Designing a minibinder against a RimM N-terminal domain-containing protein

How does a helical protein grip a surface made mostly of beta strands, where greasy side chains lie among hydroxyls, amides and charges? Covering a nonpolar group releases water, but covering a polar one has a cost unless a new partner is supplied. That is the problem posed by this RimM N-terminal domain-containing protein from Actinomycetota, of which the sequence here may be a single domain. All structures and outcomes below are model predictions, and experiments might show something different.

Target: MTNNKSYLIGKLGKPHGLQGYQYINIDKYFRNIKLNDVSVEIKNHSFIIENFKSHLKDRNLIKFKHINSIEEAENNRDLDIYISGKYRSLKNKELLPWPGFFINYELKNGEILLDYFYSSNLILCNVKKNDEVFVVSYDKDNFFYEDDILNLTIN

Starting binder, 89 residues: MISSVLLMTEEQIKQIQKYLNSSPEELKEAIERAKKYEATEEEKELAKKYKKKLKEAKNEKEAAVNAHALKRLIIKAAVKLDEIEKKNQ

Co-folded model of the target and the binder:
């Protein structure tokens, strides 16, 4: 199962304020998603997100439970933050899971999702079929996710 | 005659650049390399398909998908030419 695998989602920045908030550079997918109560990993230690919010247009602030001072937040500065693969099958059914969970993932008909990237507000994927690679948008027009399985739509 | 299917007009280059977030220098270099690459019939058909779909794109998503598909073919052609030249000493 992929549930034990951890996936890099960002890097923590400097503290903001005195109450334990700090900046985070996080994958664009997560910037407008509710992350309250999600468990993450920083330097092999588990933390629970207490609050996650936008700050300015393209920055985010994050607060962890039990990190309540500028000094405590400073301890995590410049460290990478990871999310467990268990979160790929949770939450809002109206969204596809984060595509980063599916790097090198084999789809039903033997296609392989190689990687993803952003083009403006679009998420695009490189998908391999046989010896050919094609580009497809990562959205519900082209993919469906059901029962912890990601597949291309038929046609 | 060099493969005309991978040759890009200035208008096509501008159109592709419009939808890309990558360095224009990387694309320009790959295009110059790709001009010397002899594309297979399959690669020629793909390039024609993506060029047509980009020209006829009805929305931002269609344009972006096909622009990136063309970029990928061009970069792959440049890489393949480099491999061929290394093999030939």
């Amino acid at each position: 199962m992929t549930n034990n695998k951890s996936y890099l989602i960002g890097k923590l920045g400097k503290p903001h304020g005195l109450q334990g908030y700090q900046y985070i550079n996080i994958d664009k997918y997560f910037r407008n998603i509710k992350l309250n109560d999600v468990s993450v990993e920083i330097k092999n230690h588990s933390f629970i997100i207490e609050n996650f919010k936008s700050h300015l247009k393209d920055r985010n602030l994050i607060k962890f439970k039990h990190i309540n001072s500028i000094e405590e937040a400073e301890n995590n500065r410049d460290l990478d933050i990871y999310i467990s693969g268990k979160y790929r099958s949770l939450k809002n059914k109206e969204l596809l899971p984060w595509p980063g969970f599916f790097i090198n993932y084999e789809l039903k008909n033997g296609e392989i999702l190689l990687d993803y990237f952003y083009s403006s507000n679009l998420i695009l994927c490189n998908v391999k079929k046989n010896d050919e690679v094609f580009v497809v948008s990562y959205d519900k027009d082209n993919f469906f996710y059901e029962d912890d399985i990601l597949n291309l739509t038929i046609n | 005659m060099i493969s005309s299917v991978l040759l890009m007009t200035e208008e096509q280059i501008k159109q592709i650049q419009k939808y890309l977030n990558s360095s224009p220098e990387e694309l320009k270099e790959a295009i110059e390399r790709a001009k010397k690459y002899e594309a297979t019939e399959e690669e020629k058909e793909l390039a024609k398909k993506y060029k047509k779909k980009l020209k006829e794109a009805k929305n931002e998503k269609e344009a972006a998908v096909n622009a990136h598909a063309l970029k990928r073919l061009i970069i792959k052609a440049a890489v393949k030419l480099d491999e061929i030249e290394k093999k030939n000493q």

At the outset, the binder's fourth helix lays Lys61, Val65, His68 and Arg72 along the target's strands, while Tyr19 and Asn21 in its first helix hydrogen-bond to the target's Ser119 and Tyr118. This design is the first running best. Each round mutates the running best and is compared with it.

Round 1. Does p.Leu46Ala + p.Val65Ala give the target a stronger predicted partner than the running best? Result: No, a much weaker one. Binder Val65, in the fourth helix, rests against target Val135, whereas Leu46, in the third, has no lasting contact with the target. With both cut back to alanine, no reliable bound arrangement emerges. Losing nonpolar cover over Val135 could be responsible, but so could loosening the binder's own fold at position 46.

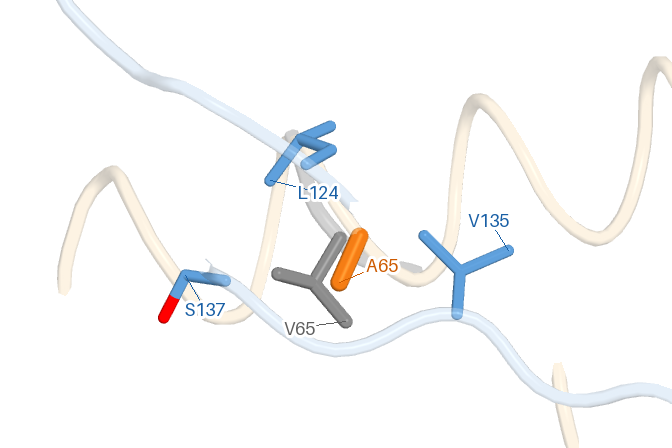
The p.Val65Ala site beside target Leu124, Val135 and Ser137, with the old side chain in gray, the new one in orange and target residues in blue. The close-ups each come from a single predicted structure, whose polar contacts are dashed; some don't hold up in repeat predictions, and the text doesn't count them.

Round 2. Does p.Leu46Tyr + p.His68Val reduce the binder's predicted affinity for the target? Result: Yes, it reduces it sharply. Binder His68, in the fourth helix, lies against target Phe117, Leu124 and Val135 and hydrogen-bonds to Ser119. Valine has neither the ring's reach nor its polar nitrogens, and the model cannot place this variant with confidence. Because Leu46 changes too, the loss cannot be assigned to position 68 alone.

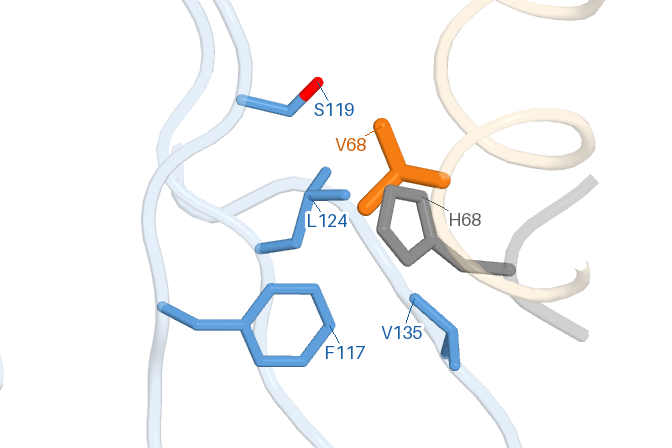
The p.His68Val site with target Phe117, Ser119, Leu124 and Val135.

Round 3. Tell me whether p.Arg72Leu is predicted to compromise binding. Result: It isn't; predicted binding strengthens, and this becomes the running best. Arg72, in the binder's fourth helix, touches target Val133, while leucine touches both Val133 and Phe134. An uncharged side chain probably suits these hydrophobic neighbours better. The binder also shifts, giving up the hydrogen bonds of Tyr19 and Asn21 and an unfavorable approach of its Glu42 to target Glu132. In exchange, binder Leu7 settles against target Asp131, Met8 forms a backbone-to-backbone hydrogen bond with that residue, and Glu10 makes a salt bridge with target Lys128.

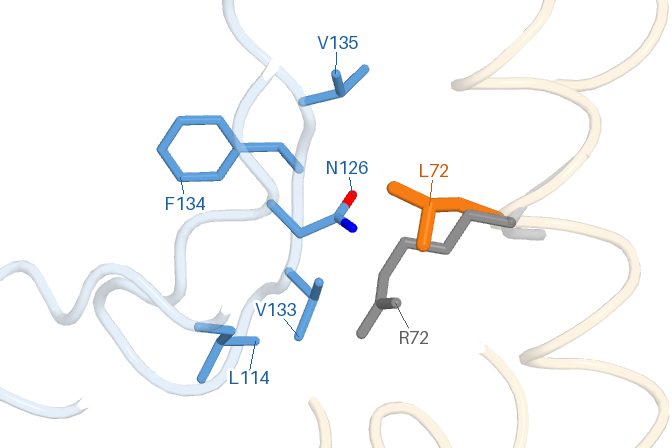
The p.Arg72Leu site with target Leu114, Asn126, Val133, Phe134 and Val135.

Round 4. If we introduce p.Leu6His + p.Val65Tyr, should we expect the binder to improve? Result: No, expect a steep decline. Binder Leu6, in the N-terminal loop, only grazes target Asp131, and Val65 now sits lightly over target Leu124, Val135 and Ser137. The variant has no dependable docked position. Tyrosine may be too large for the space under the helix, though the histidine could also contribute. Both smaller and larger replacements for Val65 fare poorly, but neither is tested alone.

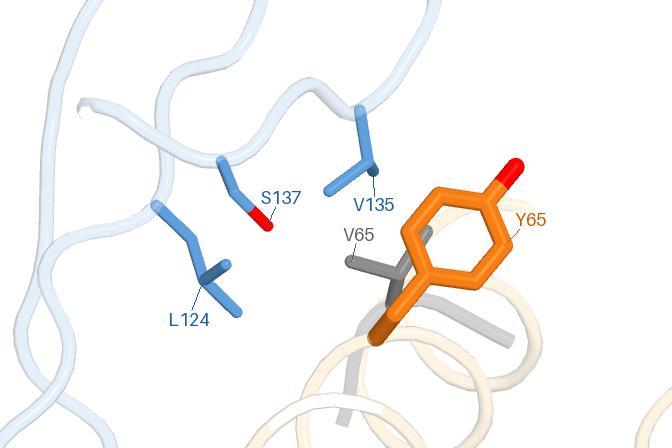
The p.Val65Tyr site with target Leu124, Val135 and Ser137.

Round 5. Would p.His68Tyr be considered an affinity-maturing change? Result: No, it erodes predicted affinity. In the running best, binder His68 contacts target Phe117 and Val135 and hydrogen-bonds to Asn126. Tyrosine keeps both nonpolar contacts and adds Leu124, but loses the hydrogen bond. Together with the valine variant, this suggests that a compact, polar ring fits here better than a side chain that simply covers more surface.

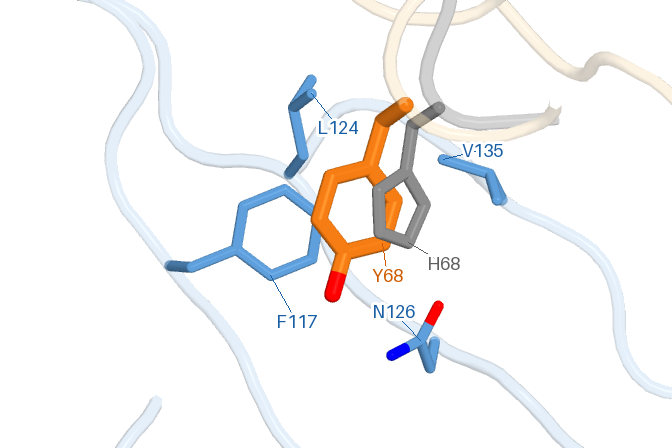
The p.His68Tyr site with target Phe117, Leu124, Asn126 and Val135.

Round 6. Would you keep the p.Met8Asn + p.Lys61Asn variant or drop it? Result: Drop it; predicted binding suffers badly. Binder Lys61, in the fourth helix, lies along target Leu122 and Ser137 and forms salt bridges with Asp139 and Asp141. Asparagine is too short and lacks the charge to do the same. Loop residue Met8 bonds to target Asp131 through its backbone, which asparagine could in principle preserve. The lysine is thus the likelier loss, but the model finds no convincing complex in which to check.

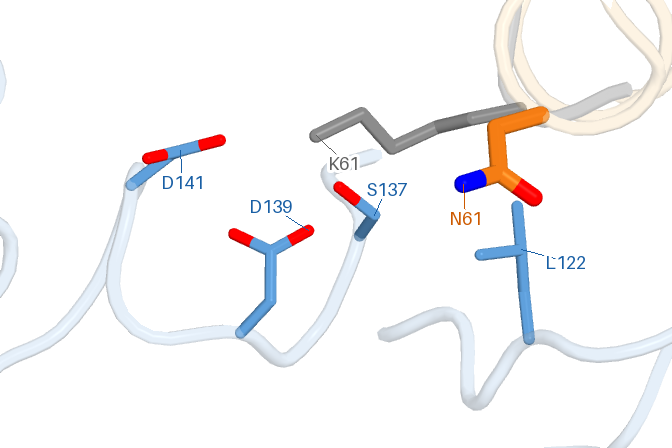
The p.Lys61Asn site with target Leu122, Ser137, Asp139 and Asp141.

Round 7. Does p.Lys61Met + p.Ala69Thr make a stronger predicted partner for the target than the running best? Result: No, a far weaker one. Methionine at binder position 61 still touches target Ser137 but loses Leu122 and both salt bridges. At position 69, in the same helix, threonine brushes target Val135 just as alanine does. The binder's N-terminal loop gains contacts with target Glu132 and Val133, while Leu72 leaves Val133 and Phe134, and binder Lys76 loses its hydrogen bond to the Val133 backbone. Both neutral replacements for Lys61 accompany large declines, which suggests that its charge matters, although each has a companion mutation.

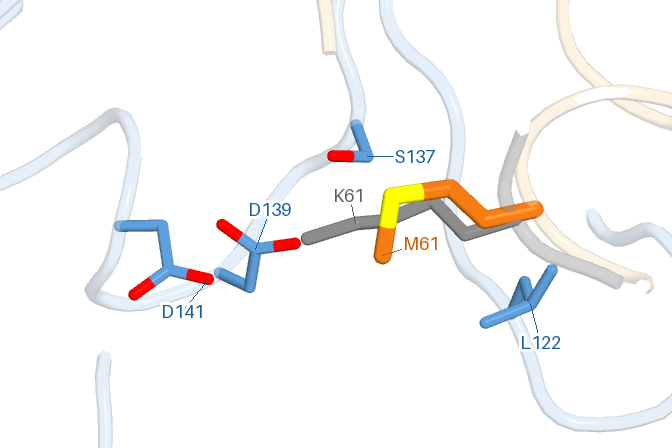
The p.Lys61Met site with target Leu122, Ser137, Asp139 and Asp141.

Round 8. Does p.Ala69Ser lower the computed affinity? Result: No, it raises it, and the serine joins Leu72 in the running best. Like alanine, serine makes only glancing contact with target Val135. Elsewhere, binder Ile13 reaches target Asp131, and His68 gains Leu124 while losing its hydrogen bond to Asn126. That bond is evidently dispensable, so it may not be the whole explanation for round 5. The contacts at position 69 do not account for this gain.

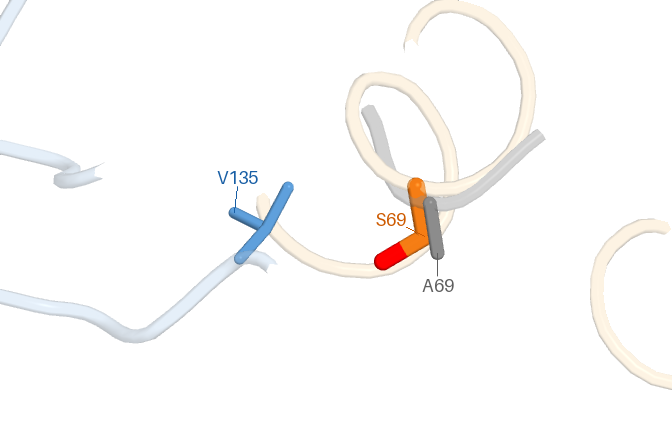
The p.Ala69Ser site with target Val135.

Round 9. Tell me whether p.Ile13Arg compromises binding in the model. Result: Yes, predicted binding is severely compromised. Ile13, in the binder's first helix, nestles against target Lys128, Asp131 and Val133. Arginine touches Leu114 and Lys128 instead, bringing its positive charge close to the lysine's. Binder Met8 picks up target Val133, but Gln17 loses its hydrogen bond to target Asn104, and Leu72 and Lys76 lose packing against Val135 and Val133, respectively. Charge repulsion and the loss of a compact hydrophobic side chain plausibly act together.

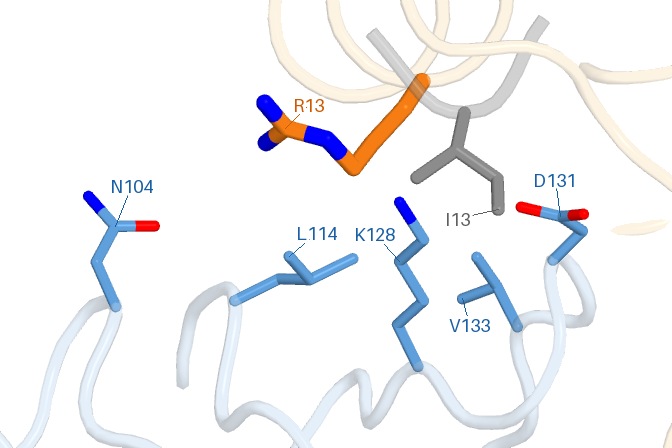
The p.Ile13Arg site with target Asn104, Leu114, Lys128, Asp131 and Val133.

Round 10. If we introduce p.Glu60Val + p.Ser69Met, should we expect an improvement? Result: No, expect a decline. Binder Glu60, in the fourth helix, hydrogen-bonds to target Ser120 and leans on Leu122; valine cannot make the bond and hardly reaches the leucine. Methionine at 69 gains contact with target Phe134 and Val135, but the binder moves. Its N-terminal loop engages Glu132 and Val133, while Leu7 and Ile13 leave Asp131 and Gln17 releases Asn104. Either the missing polar contact or the added bulk could be the cause.

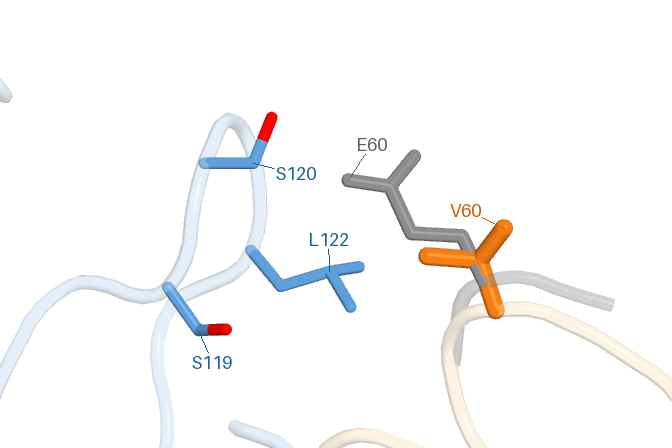
The p.Glu60Val site with target Ser119, Ser120 and Leu122.

Round 11. Would p.Leu7Lys + p.Gln17Leu count as affinity maturation? Result: Yes, it matures predicted affinity, and both mutations enter the running best. In the binder's loop, Lys7 keeps the contact with target Asp131 and brings a complementary charge, though no salt bridge is seen. In the first helix, Leu17 gives up glutamine's hydrogen bond to target Asn104 but stays against Leu114, a natural hydrophobic match. The gain comes despite binder Ile13 leaving Asp131 and Leu20 leaving target Asn126. Neither mutation can be credited separately.

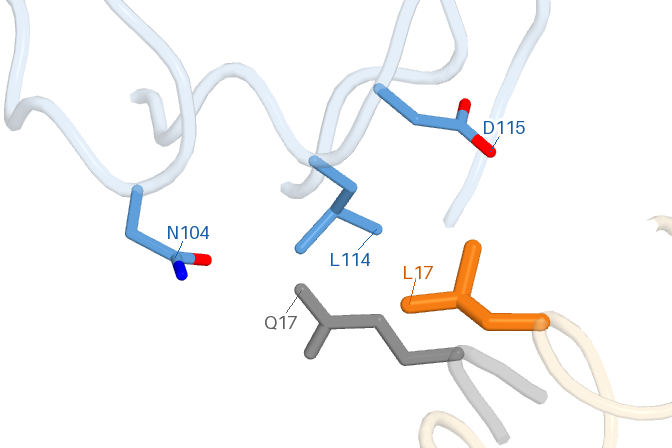
The p.Gln17Leu site with target Asn104, Leu114 and Asp115.

Round 12. Would you keep or drop p.Ser69Ile? Result: Drop it; predicted binding suffers. Isoleucine presses on target Val135, which serine only skims, and binder Met8, Leu17 and Val65 gain contacts too. However, binder Lys61, His68 and Leu72 lose their hold on target Leu122, Leu124 and Val133, respectively. Extra bulk at 69 may unseat the rest of the helix, a reading consistent with the threonine and methionine variants.

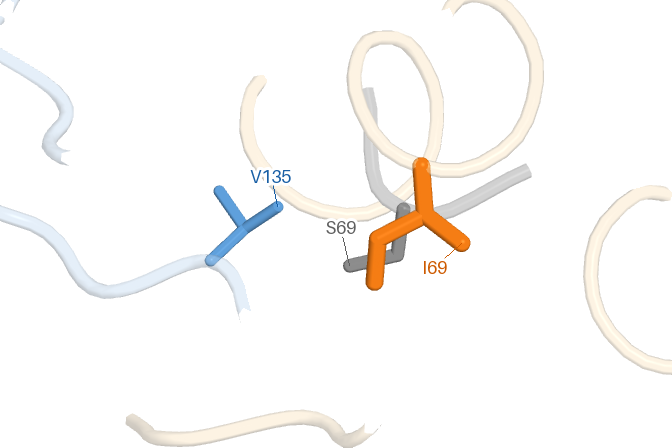
The p.Ser69Ile site with target Val135.

Round 13. Is p.Ala64Lys + p.Lys76Trp predicted to give the target a stronger partner than the running best? Result: No, a much weaker one. Both sites lie in the binder's fourth helix. Ala64 is in faint contact with target Ser119, Leu122 and Leu124; lysine hydrogen-bonds to Ser119 and Ser120 and rests on Leu122, which binder Glu60 vacates. Lys76 donates a hydrogen bond to the backbone of target Val133, whereas tryptophan finds no stable contact, although binder Met8 now touches that valine. Losing this anchor, crowding Glu60, or both may outweigh the new bonds.

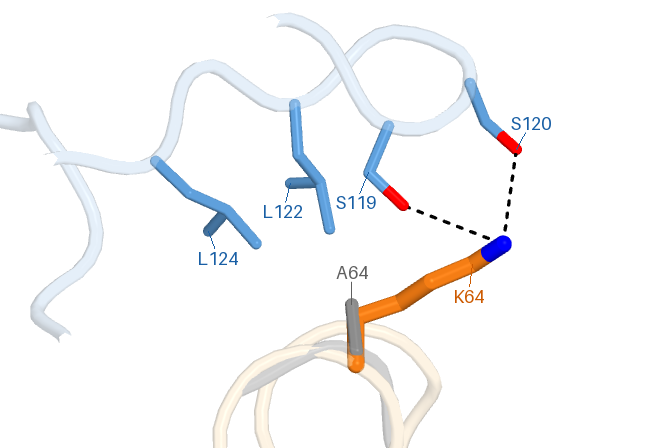
The p.Ala64Lys site with target Ser119, Ser120, Leu122 and Leu124.

Round 14. Does p.Lys7Asn reduce the modelled affinity? Result: Yes, greatly. Binder Lys7 lies against target Asp131, but asparagine makes no persistent contact. Binder Met8 also loses its backbone bond to Asp131, and Ile13 leaves target Lys128 and Val133. Renewed contacts from binder Tyr19 to Ser119 and Val65 to Val135 do not compensate. Since leucine and lysine both reach Asp131, a longer aliphatic side chain, rather than charge alone, seems to hold this loop in place.

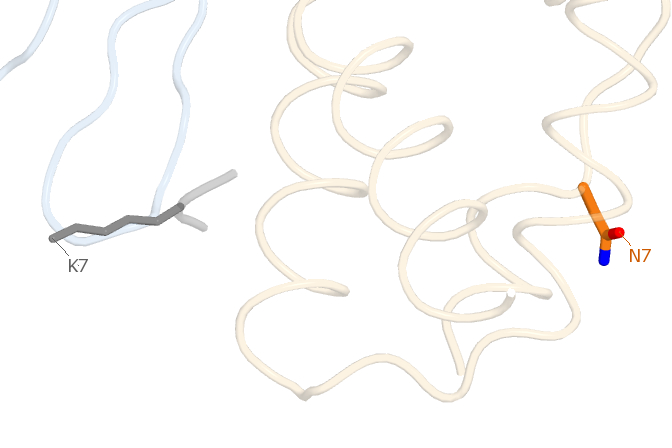
The p.Lys7Asn site, with the old binder laid onto the new pose and no target residue close enough to be drawn.

Round 15. Tell me whether p.Ile2Ser + p.Met8Glu is predicted to compromise binding. Result: No, predicted binding is about the same, and the running best stays unchanged. In the binder's loop, Ile2 touches target Asn130 and Glu132, contacts that serine gives up. Glu8 preserves the backbone bond to target Asp131 and adds a hydrogen bond to the backbone of Val133. A small loss and a small gain may cancel, or neither side chain may matter much.

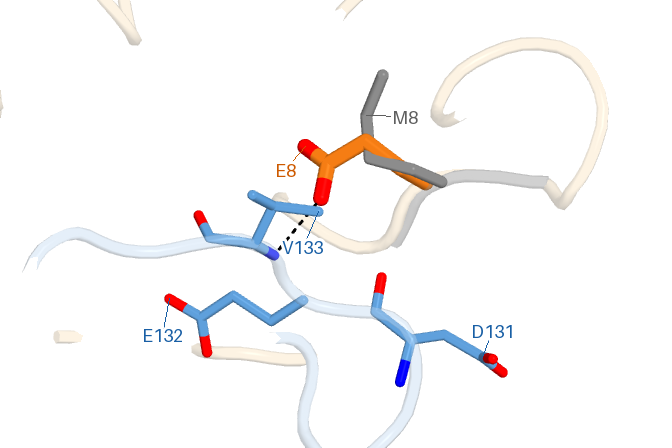
The p.Met8Glu site with target Asp131, Glu132 and Val133.

The best design overall comes from round 11 and carries p.Leu7Lys + p.Gln17Leu + p.Ala69Ser + p.Arg72Leu. It is predicted to bind far better than the starting binder, with a confidently modelled interface.

Final binder: MISSVLKMTEEQIKQILKYLNSSPEELKEAIERAKKYEATEEEKELAKKYKKKLKEAKNEKEAAVNAHSLKLLIIKAAVKLDEIEKKNQ

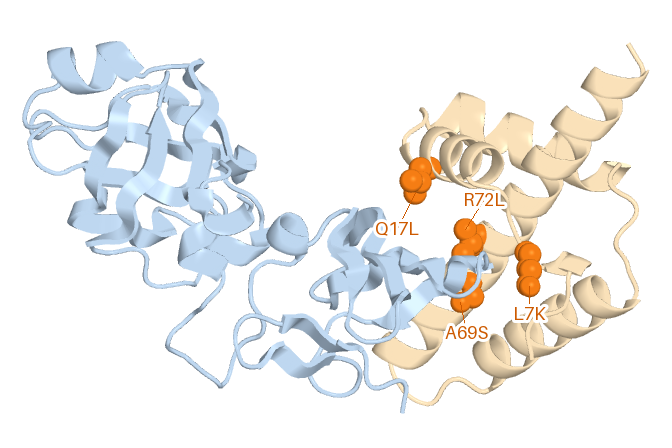
The whole final complex, with the target in pale blue, the binder in pale orange and side chains that differ from the start as orange spheres.

What, then, does this target want? The predictions favor a helix with leucine at binder position 72 over target Val133, Phe134 and Val135, and histidine at 68 over Phe117, Leu124 and Val135. Polar anchors flank this center, on the evidence of paired mutations: Lys61 meets target Asp139 and Asp141, Glu60 meets Ser120, and Lys76 meets the Val133 backbone. Alongside, the predictions favor hydrophobic binder residues at 13 and 17 near target Leu114, and a long side chain at 7 against Asp131, where position 8 contributes mainly through its backbone.

They disfavor a positive charge at binder position 13 beside target Lys128, a short polar residue at 7, tyrosine at 68 and, less certainly, neutral residues at 61. Position 69 does best with a small serine, and Ala64 and Val65 are most safely left alone. On this surface, a side chain that gains contacts of its own often costs its neighbours theirs.